Recognition of a bacterial YdhG-like domain by a minibinder

The binder covers a surface of mixed character on a bacterial YdhG-like domain-containing protein. Tyrosines and a tryptophan form an aromatic patch, bordered by serines, a histidine and basic side chains. The 69-residue minibinder lays its first helix across this patch and reaches the margins with its loops and strands. All structures and outcomes described here are computed predictions, not laboratory measurements.

Target sequence: MANNKTVATSDSIQDFIAQIPDEQKRKDSDRLIQIMEEITGEPAVLWGPSIIGFGSYHYKYASGHEGNAPLAGFSPRKSAISLYLYICENDIDLDLKKLGKFKMSKACIYVKKLSDIHEDILIKIIKDCIVAVKIKYG

Starting binder: PDEFPLSFEVILRLDQAGIDSDELIEQIEEIKETPDSIVFKLKTDSGTIIIVTLHANGDFELFVFKVKQ

Modelled complex:
Amino acid sequence: MANNKTVATSDSIQDFIAQIPDEQKRKDSDRLIQIMEEITGEPAVLWGPSIIGFGSYHYKYASGHEGNAPLAGFSPRKSAISLYLYICENDIDLDLKKLGKFKMSKACIYVKKLSDIHEDILIKIIKDCIVAVKIKYG
Amino acid sequence: PDEFPLSFEVILRLDQAGIDSDELIEQIEEIKETPDSIVFKLKTDSGTIIIVTLHANGDFELFVFKVKQ
Repeated sequence: MANNKTVATSDSIQDFIAQIPDEQKRKDSDRLIQIMEEITGEPAVLWGPSIIGFGSYHYKYASGHEGNAPLAGFSPRKSAISLYLYICENDIDLDLKKLGKFKMSKACIYVKKLSDIHEDILIKIIKDCIVAVKIKYG
Repeated sequence: PDEFPLSFEVILRLDQAGIDSDELIEQIEEIKETPDSIVFKLKTDSGTIIIVTLHANGDFELFVFKVKQ
């Protein structure tokens, strides 16, 4: 299967958002785009069928595995909104305690809706994650 | 953690395959690494197990073991 980069303009992002059936997820997605564009200075880009990413960095492991990842990203899923951030546990633990209602794995933070979390804390977390990425990979 | 960029690659591949639309990934564990591949085991909130192999040449393989009712 070809892994095509399918997004050339902001119009494809708006079309993707418009097709989300749930109004709350559409509104939260619009807000997340605004937040992440302001923080990264990069436009929203689809990184696959449903992942919206902002900016990019190249990673390369000592094993030789390498690729690209967004500086910040999210995906409006049916049961939650997934936030894709480079989490450095030691740098972020106190802010996570203040964030609000969420679930977390090594890959992402899950929120049901943005109103479950504090946006000022989210913004700080995103900024700190980007700084950590730039220190490690930049 | 150091695993995030590869964890994101795994999530991107699952998204492209249409696998994780309704489930939350609760655990991601690297279970094997060789010069040519890395194998991840993922567990969802419903108990589904997903095994992903990322090959150095860019190929990937996945196996999904869904929990039955």

Each mutant is built on, and compared with, the best design so far, called the template. Substituted residues always belong to the binder, and the partners they contact belong to the target.

1. Engineered into the starting binder, Phe8→Tyr and Asp20→Tyr are predicted to loosen binding. Tyr8 keeps most of the old ring's partners but loses target Trp47, as does binder Leu12, while Tyr20 settles against target Arg77. A hydroxyl may suit the largely nonpolar site around position 8 poorly, though neither substitution is tested alone.

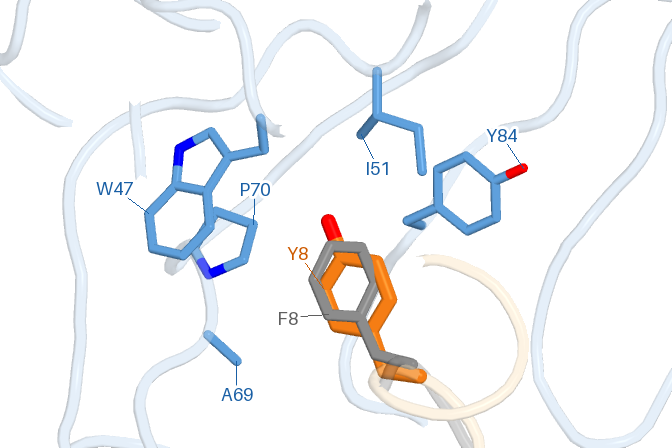
Phe8→Tyr among target Trp47, Ile51 and Tyr84, with the old side chain gray, the new one orange and target residues blue. Dashes in these pictures mark polar contacts in a single prediction; some don't hold up in repeat predictions, and the text doesn't count them.

2. The Glu3→Leu, Phe4→Gln mutant outperforms the template in modelled binding. Position 3 gives up its salt bridge to target Lys106. Phe4 lay against Tyr84, Leu85 and Tyr86, whereas Gln4 meets Tyr86 and Ile87 and hydrogen-bonds to the Ile87 backbone. That directional bond may help offset the lost contacts. Both substitutions enter the template.

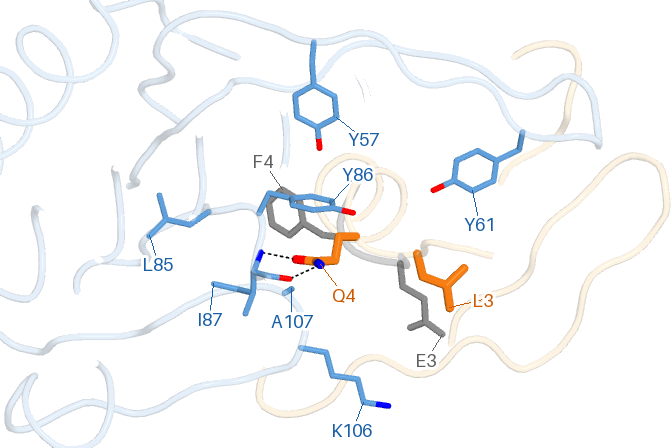
Phe4→Gln and Glu3→Leu with target Tyr61, Tyr86, Ile87 and Lys106.

3. Compared with the template, the binder carrying Asp2→Pro, Ile11→Val and Leu12→Met shows a predicted loss of affinity. Val11 and Met12 keep their predecessors' partners. Pro2, however, trades hydrogen bonds with target Tyr61, Tyr86 and Tyr137 for contact with Ile87 and Cys88, and binder Gln4 loses its bond to Ile87. Disruption of this polar network is a likely cause.

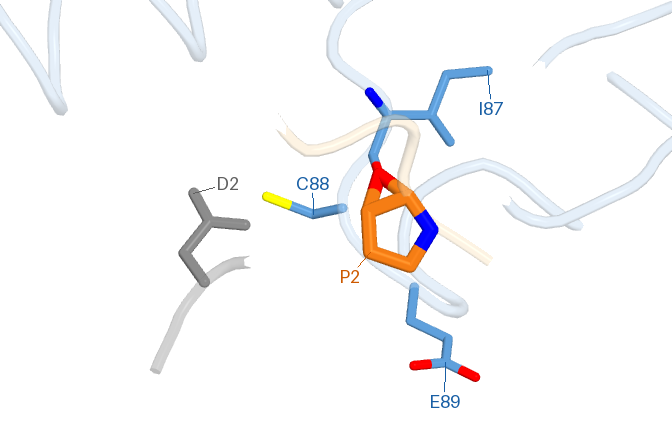
Asp2→Pro near target Ile87, Cys88 and Glu89, with the old binder laid onto the new pose.

4. Introducing Glu9→Asp and Leu12→Ile weakens computed binding. The shorter Asp9 still hydrogen-bonds to target His65 but no longer to Tyr59, and the β-branched Ile12 keeps Trp47 but loses Ile51. Either side chain may lack the necessary reach.

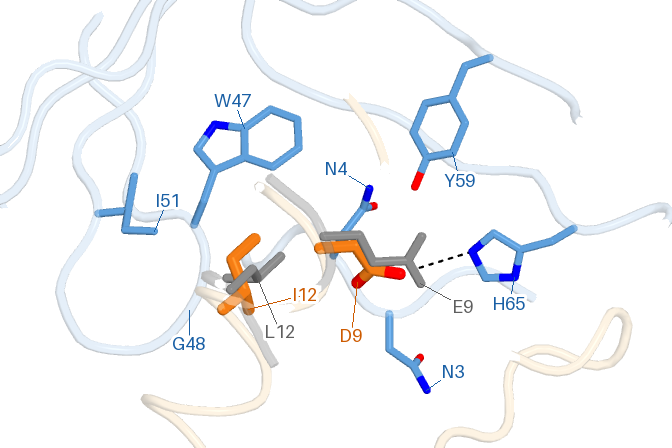
Leu12→Ile and Glu9→Asp with target Trp47, Ile51, Tyr59 and His65.

5. The Asp20→Leu mutant is predicted to bind better than the template. Asp20 had no lasting partner, while Leu20 rests against target Arg77 and hydrogen-bonds to it through the binder's backbone. Arginine offers a hydrocarbon stalk as well as a charge, which may explain why leucine suits it. Binder Glu9 loses its hydrogen bonds, but binder Ile25 gains one to target Ser105. Leu20 is kept.

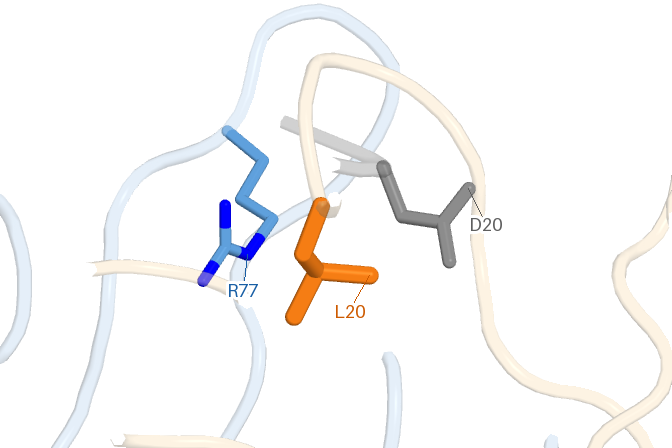
Asp20→Leu beside target Arg77.

6. Relative to the template, the binder with Pro5→Phe, Asp22→Trp and His55→Tyr shows a large loss of predicted affinity. Pro5 nestled among target Tyr57, Tyr59 and Tyr137, but Phe5 meets only Tyr61, and binder Asp2 loses its bonds to Tyr61 and Tyr86. Trp22 finds new contacts, including a backbone bond with Lys78, and Tyr55 has no steady partner. A poor fit at the start of the helix may dominate.

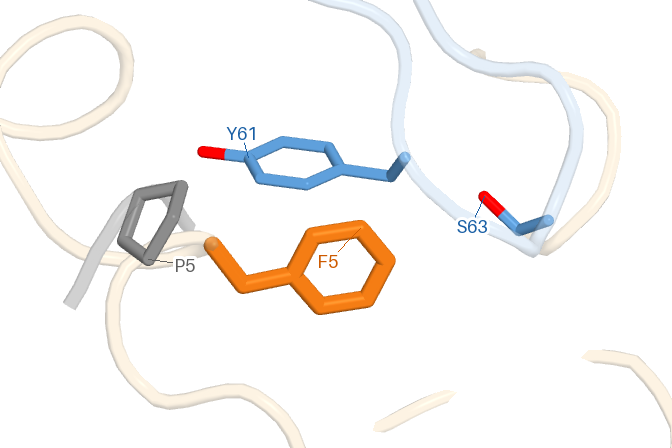
Pro5→Phe near target Tyr61 and Ser63, with the old binder laid onto the new pose.

7. Built into the template, Asp2→Trp, Pro5→Val and Gln16→Asn greatly loosen modelled binding. Trp2 abandons the tyrosine hydrogen bonds to lie against target Ile87, Met104 and Lys106. Val5 exchanges Tyr137 for Tyr86, and position 16 stays peripheral. Positions 2 and 5 are the likelier causes, but their effects cannot be separated.

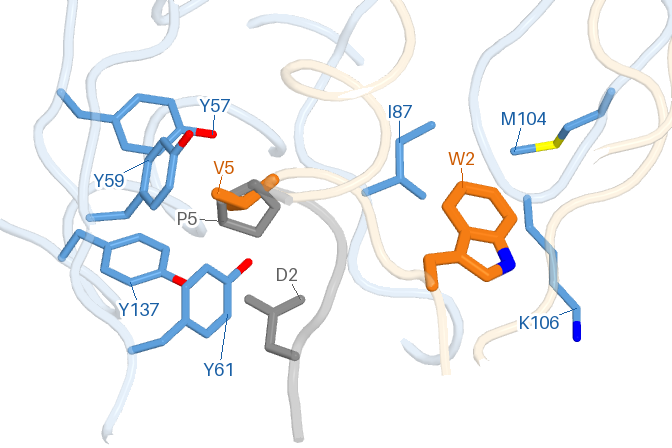
Asp2→Trp and Pro5→Val with target Tyr57, Tyr59, Ile87 and Met104, the old binder overlaid on the new pose.

8. The Leu6→Asn, Glu9→Phe mutant falls far short of the template in predicted binding. Leu6 touched target Tyr59, Tyr61 and His65, whereas Asn6 merely grazes Tyr86. Phe9 takes up Tyr59 and Tyr61, and the binder shifts, drawing its Ile28 away from target Lys106 and Ala107. Moving the hydrophobic side chain one helical turn may unseat the interface.

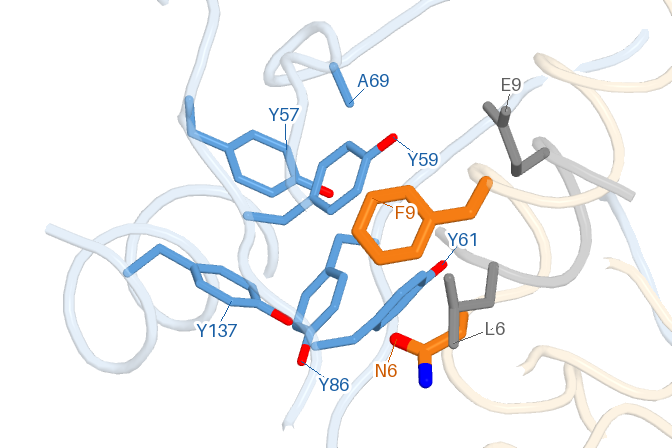
Leu6→Asn and Glu9→Phe with target Tyr59, Tyr61 and Tyr86, the old binder overlaid on the new pose.

9. Compared with the template, the binder carrying Pro1→Arg shows essentially no change in computed affinity. Neither terminal residue engages the target steadily, so the added charge presumably finds no partner. Pro1 stays.

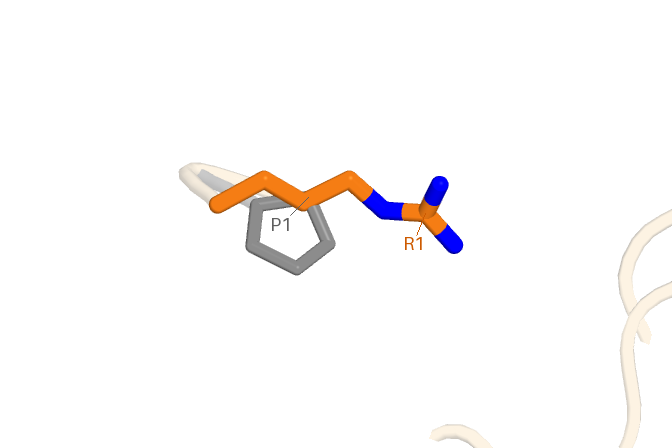
Pro1→Arg, with no target residue near enough to draw.

10. Engineered into the template alone, His55→Tyr is predicted to preserve binding. Either ring, on the binder's third strand, only brushes target His65. The substitution is not adopted here, and it seems unlikely to have caused the loss in mutant 6.

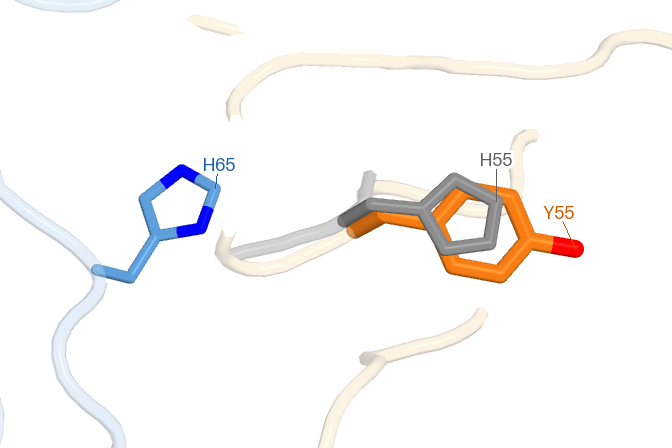
His55→Tyr beside target His65.

11. The Leu6→His mutant underperforms the template in modelled binding. His6 retains target Tyr61 and adds a backbone hydrogen bond to it, but lets go of Tyr59 and His65. Binder Asp2 and Leu54 also lose backbone bonds, to Tyr61 and His65 respectively. An aliphatic side chain appears to fit among these rings better than a polar one.

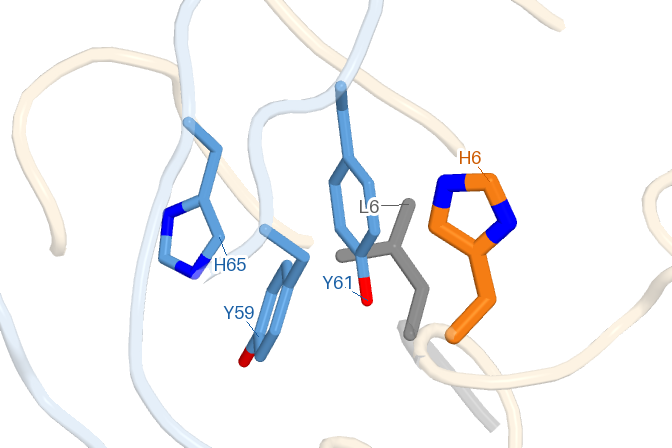
Leu6→His with target Tyr59, Tyr61 and His65.

12. Against the template, the binder carrying Asp15→Leu shows a large predicted loss of affinity. Asp15 formed a salt bridge with target Arg77 and hydrogen-bonded to the side chain and backbone of Ser50. Leucine's side chain can do neither, and the mutant cannot be placed reliably on the target. This single substitution points to Asp15 as an anchor.

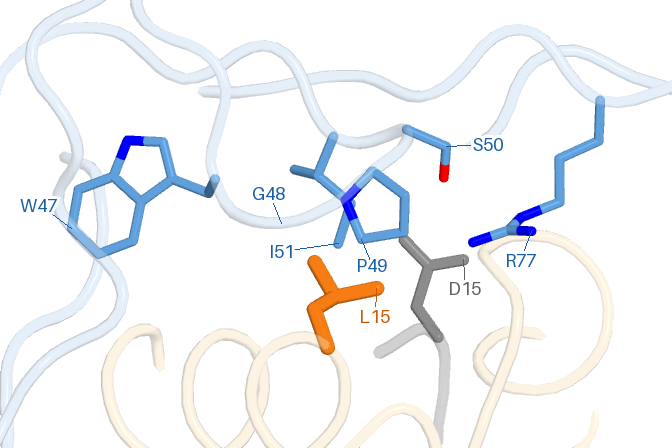
Asp15→Leu near target Pro49, Ser50 and Arg77, with the mutant laid onto the template's pose.

13. Together, Ile38→Phe, His55→Tyr and Ala56→Asn tighten computed binding. On the second strand, Phe38 adds target Tyr61 to isoleucine's contact with His65. Tyr55 bonds to His65 through its backbone. Asn56, like the alanine, touches and bonds to His65, but also bonds to the backbone of Ser63. Since Tyr55 alone was neutral, the gain probably involves position 38, 56 or both. All three are carried forward.

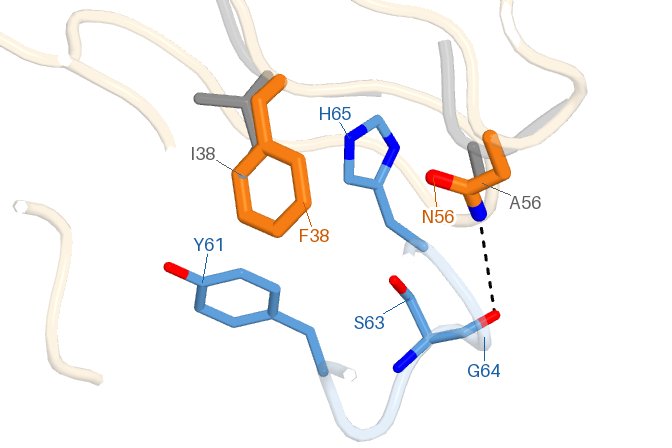
Ala56→Asn and Ile38→Phe with target Tyr61, Ser63, Gly64 and His65.

14. The Gln4→Val, Pro5→Tyr, Gln16→Met mutant is expected to bind far less well than the template. Val4 loses target Ile87 and the bond to its backbone, while Met16 remains marginal. Tyr5 keeps proline's partners, adds Tyr61 and Tyr86, and hydrogen-bonds to Tyr137, but binder Asp2 loses its own bond to Tyr137. Added ring contacts apparently do not compensate for the disturbed polar ones.

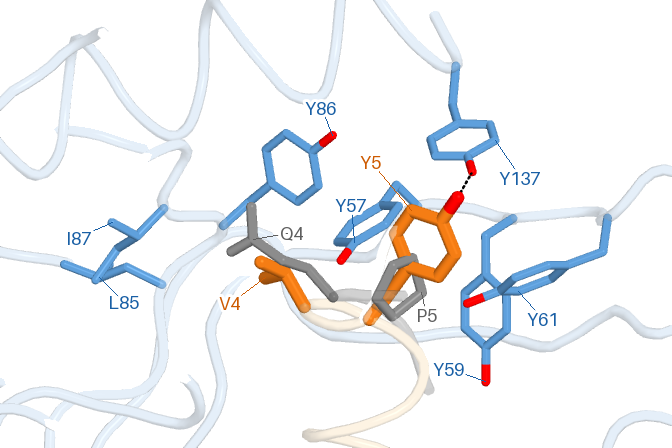
Pro5→Tyr and Gln4→Val with target Tyr57, Tyr59, Tyr86, Ile87 and Tyr137.

15. Compared with the template, the binder bearing Glu9→Leu and Leu24→Glu shows lower predicted affinity. Leu9 cannot make glutamate's hydrogen bonds to target Tyr59 and His65. In the loop, Glu24 leaves Tyr110 to bond with Ser79, and neighboring binder Ile25 loses its backbone bond to Ser105. Either exchange of polarity could be responsible.

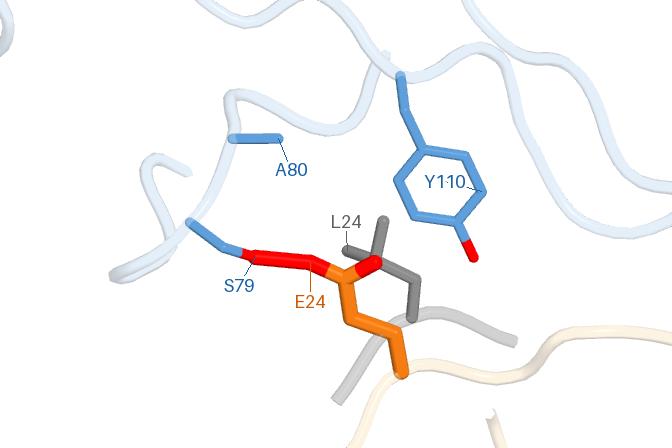
Leu24→Glu with target Ser79, Ala80 and Tyr110.

16. Placed in the template, Asp2→Trp, Asp15→Val and Ile25→Trp sharply weaken modelled binding. No dependable bound arrangement emerges, so the new contacts are unknown. Ile25 had bonded through its backbone to target Ser105 and Tyr110. Removing Asp15 may be enough to explain the result, given mutant 12, although the Asp2 carboxylate is gone too.

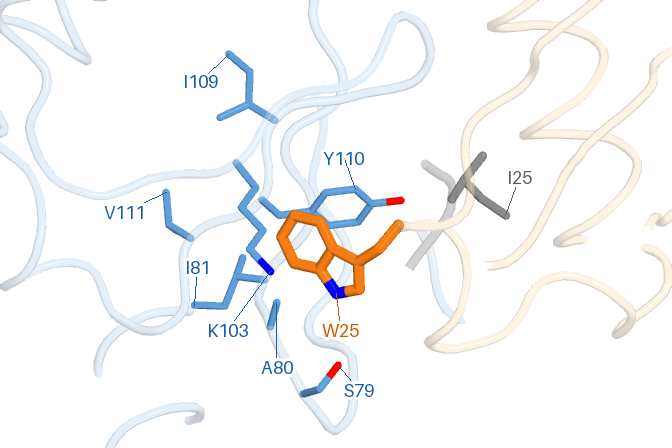
Ile25→Trp near target Lys103, Ile109 and Tyr110, with the mutant laid onto the template's pose.

17. The Ser7→Tyr mutant surpasses the template in predicted binding. Serine scarcely reached target Lys106, whereas tyrosine extends from the helix to lie against Lys106 and Ala107, plausibly covering their nonpolar portions. Binder Asp22 also gains a backbone hydrogen bond to target Ser79. Tyr7 joins the template.

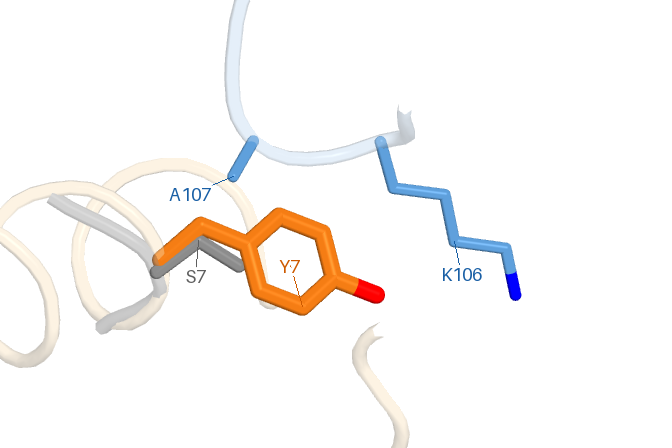
Ser7→Tyr beside target Lys106 and Ala107.

18. Relative to the template, the binder carrying Ser21→Pro and Asn57→Ser shows about the same computed affinity. Before and after, loop position 21 only skims target Arg77, and position 57 has no stable partner. A new salt bridge from binder Asp22 to Arg77 brings no evident benefit, and the template stands.

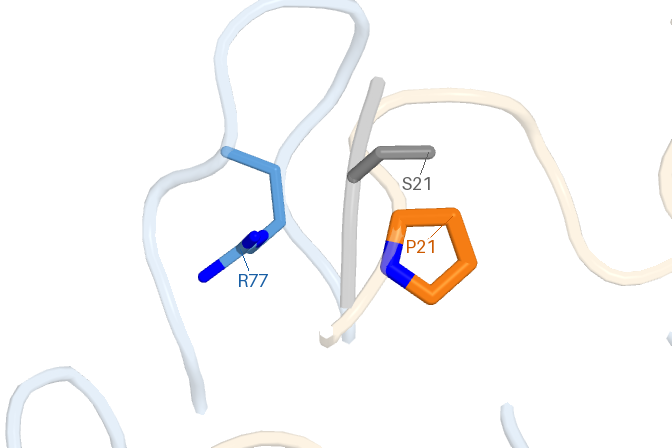
Ser21→Pro beside target Arg77.

The best design overall is mutant 17, which combines Glu3→Leu, Phe4→Gln, Ser7→Tyr, Asp20→Leu, Ile38→Phe, His55→Tyr and Ala56→Asn. Its interface is modelled with confidence, and its predicted binding is far better than that of the starting binder.

Final binder: PDLQPLYFEVILRLDQAGILSDELIEQIEEIKETPDSFVFKLKTDSGTIIIVTLYNNGDFELFVFKVKQ

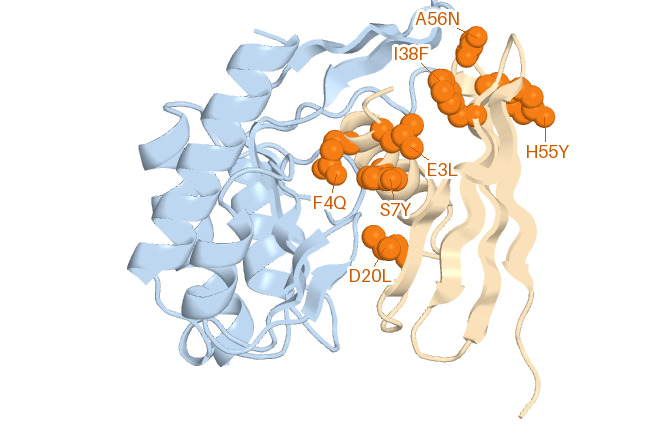
The whole final complex, with the target pale blue, the binder pale orange and side chains that differ from the start as orange spheres.

The predictions favor a binder whose helix presents a nonpolar face held by polar anchors. At one end, Asp15 engages target Ser50 and Arg77. At the other, Asp2 bonds to the target's tyrosines and Gln4 to its Ile87 backbone. Between them, the preferred side chains are a compact proline at 5, leucines at 6 and 12, tyrosine at 7, phenylalanine at 8 and a hydrogen-bonding glutamate at 9. At the margins, the models favor Leu20 against target Arg77, Leu24 and the Ile25 backbone against target Tyr110, and an aromatic Phe38 with a polar Asn56 around target His65.

The evidence is firmest at positions 6, 7, 15 and 20, where single substitutions alter predicted binding. The other preferences are inferred from combined changes. The predictions argue against hydrophobic replacements for Asp2 or Asp15, larger residues at 5 and polar ones at 6, while the substitutions tried at 1, 21, 55 and 57 appear to matter little.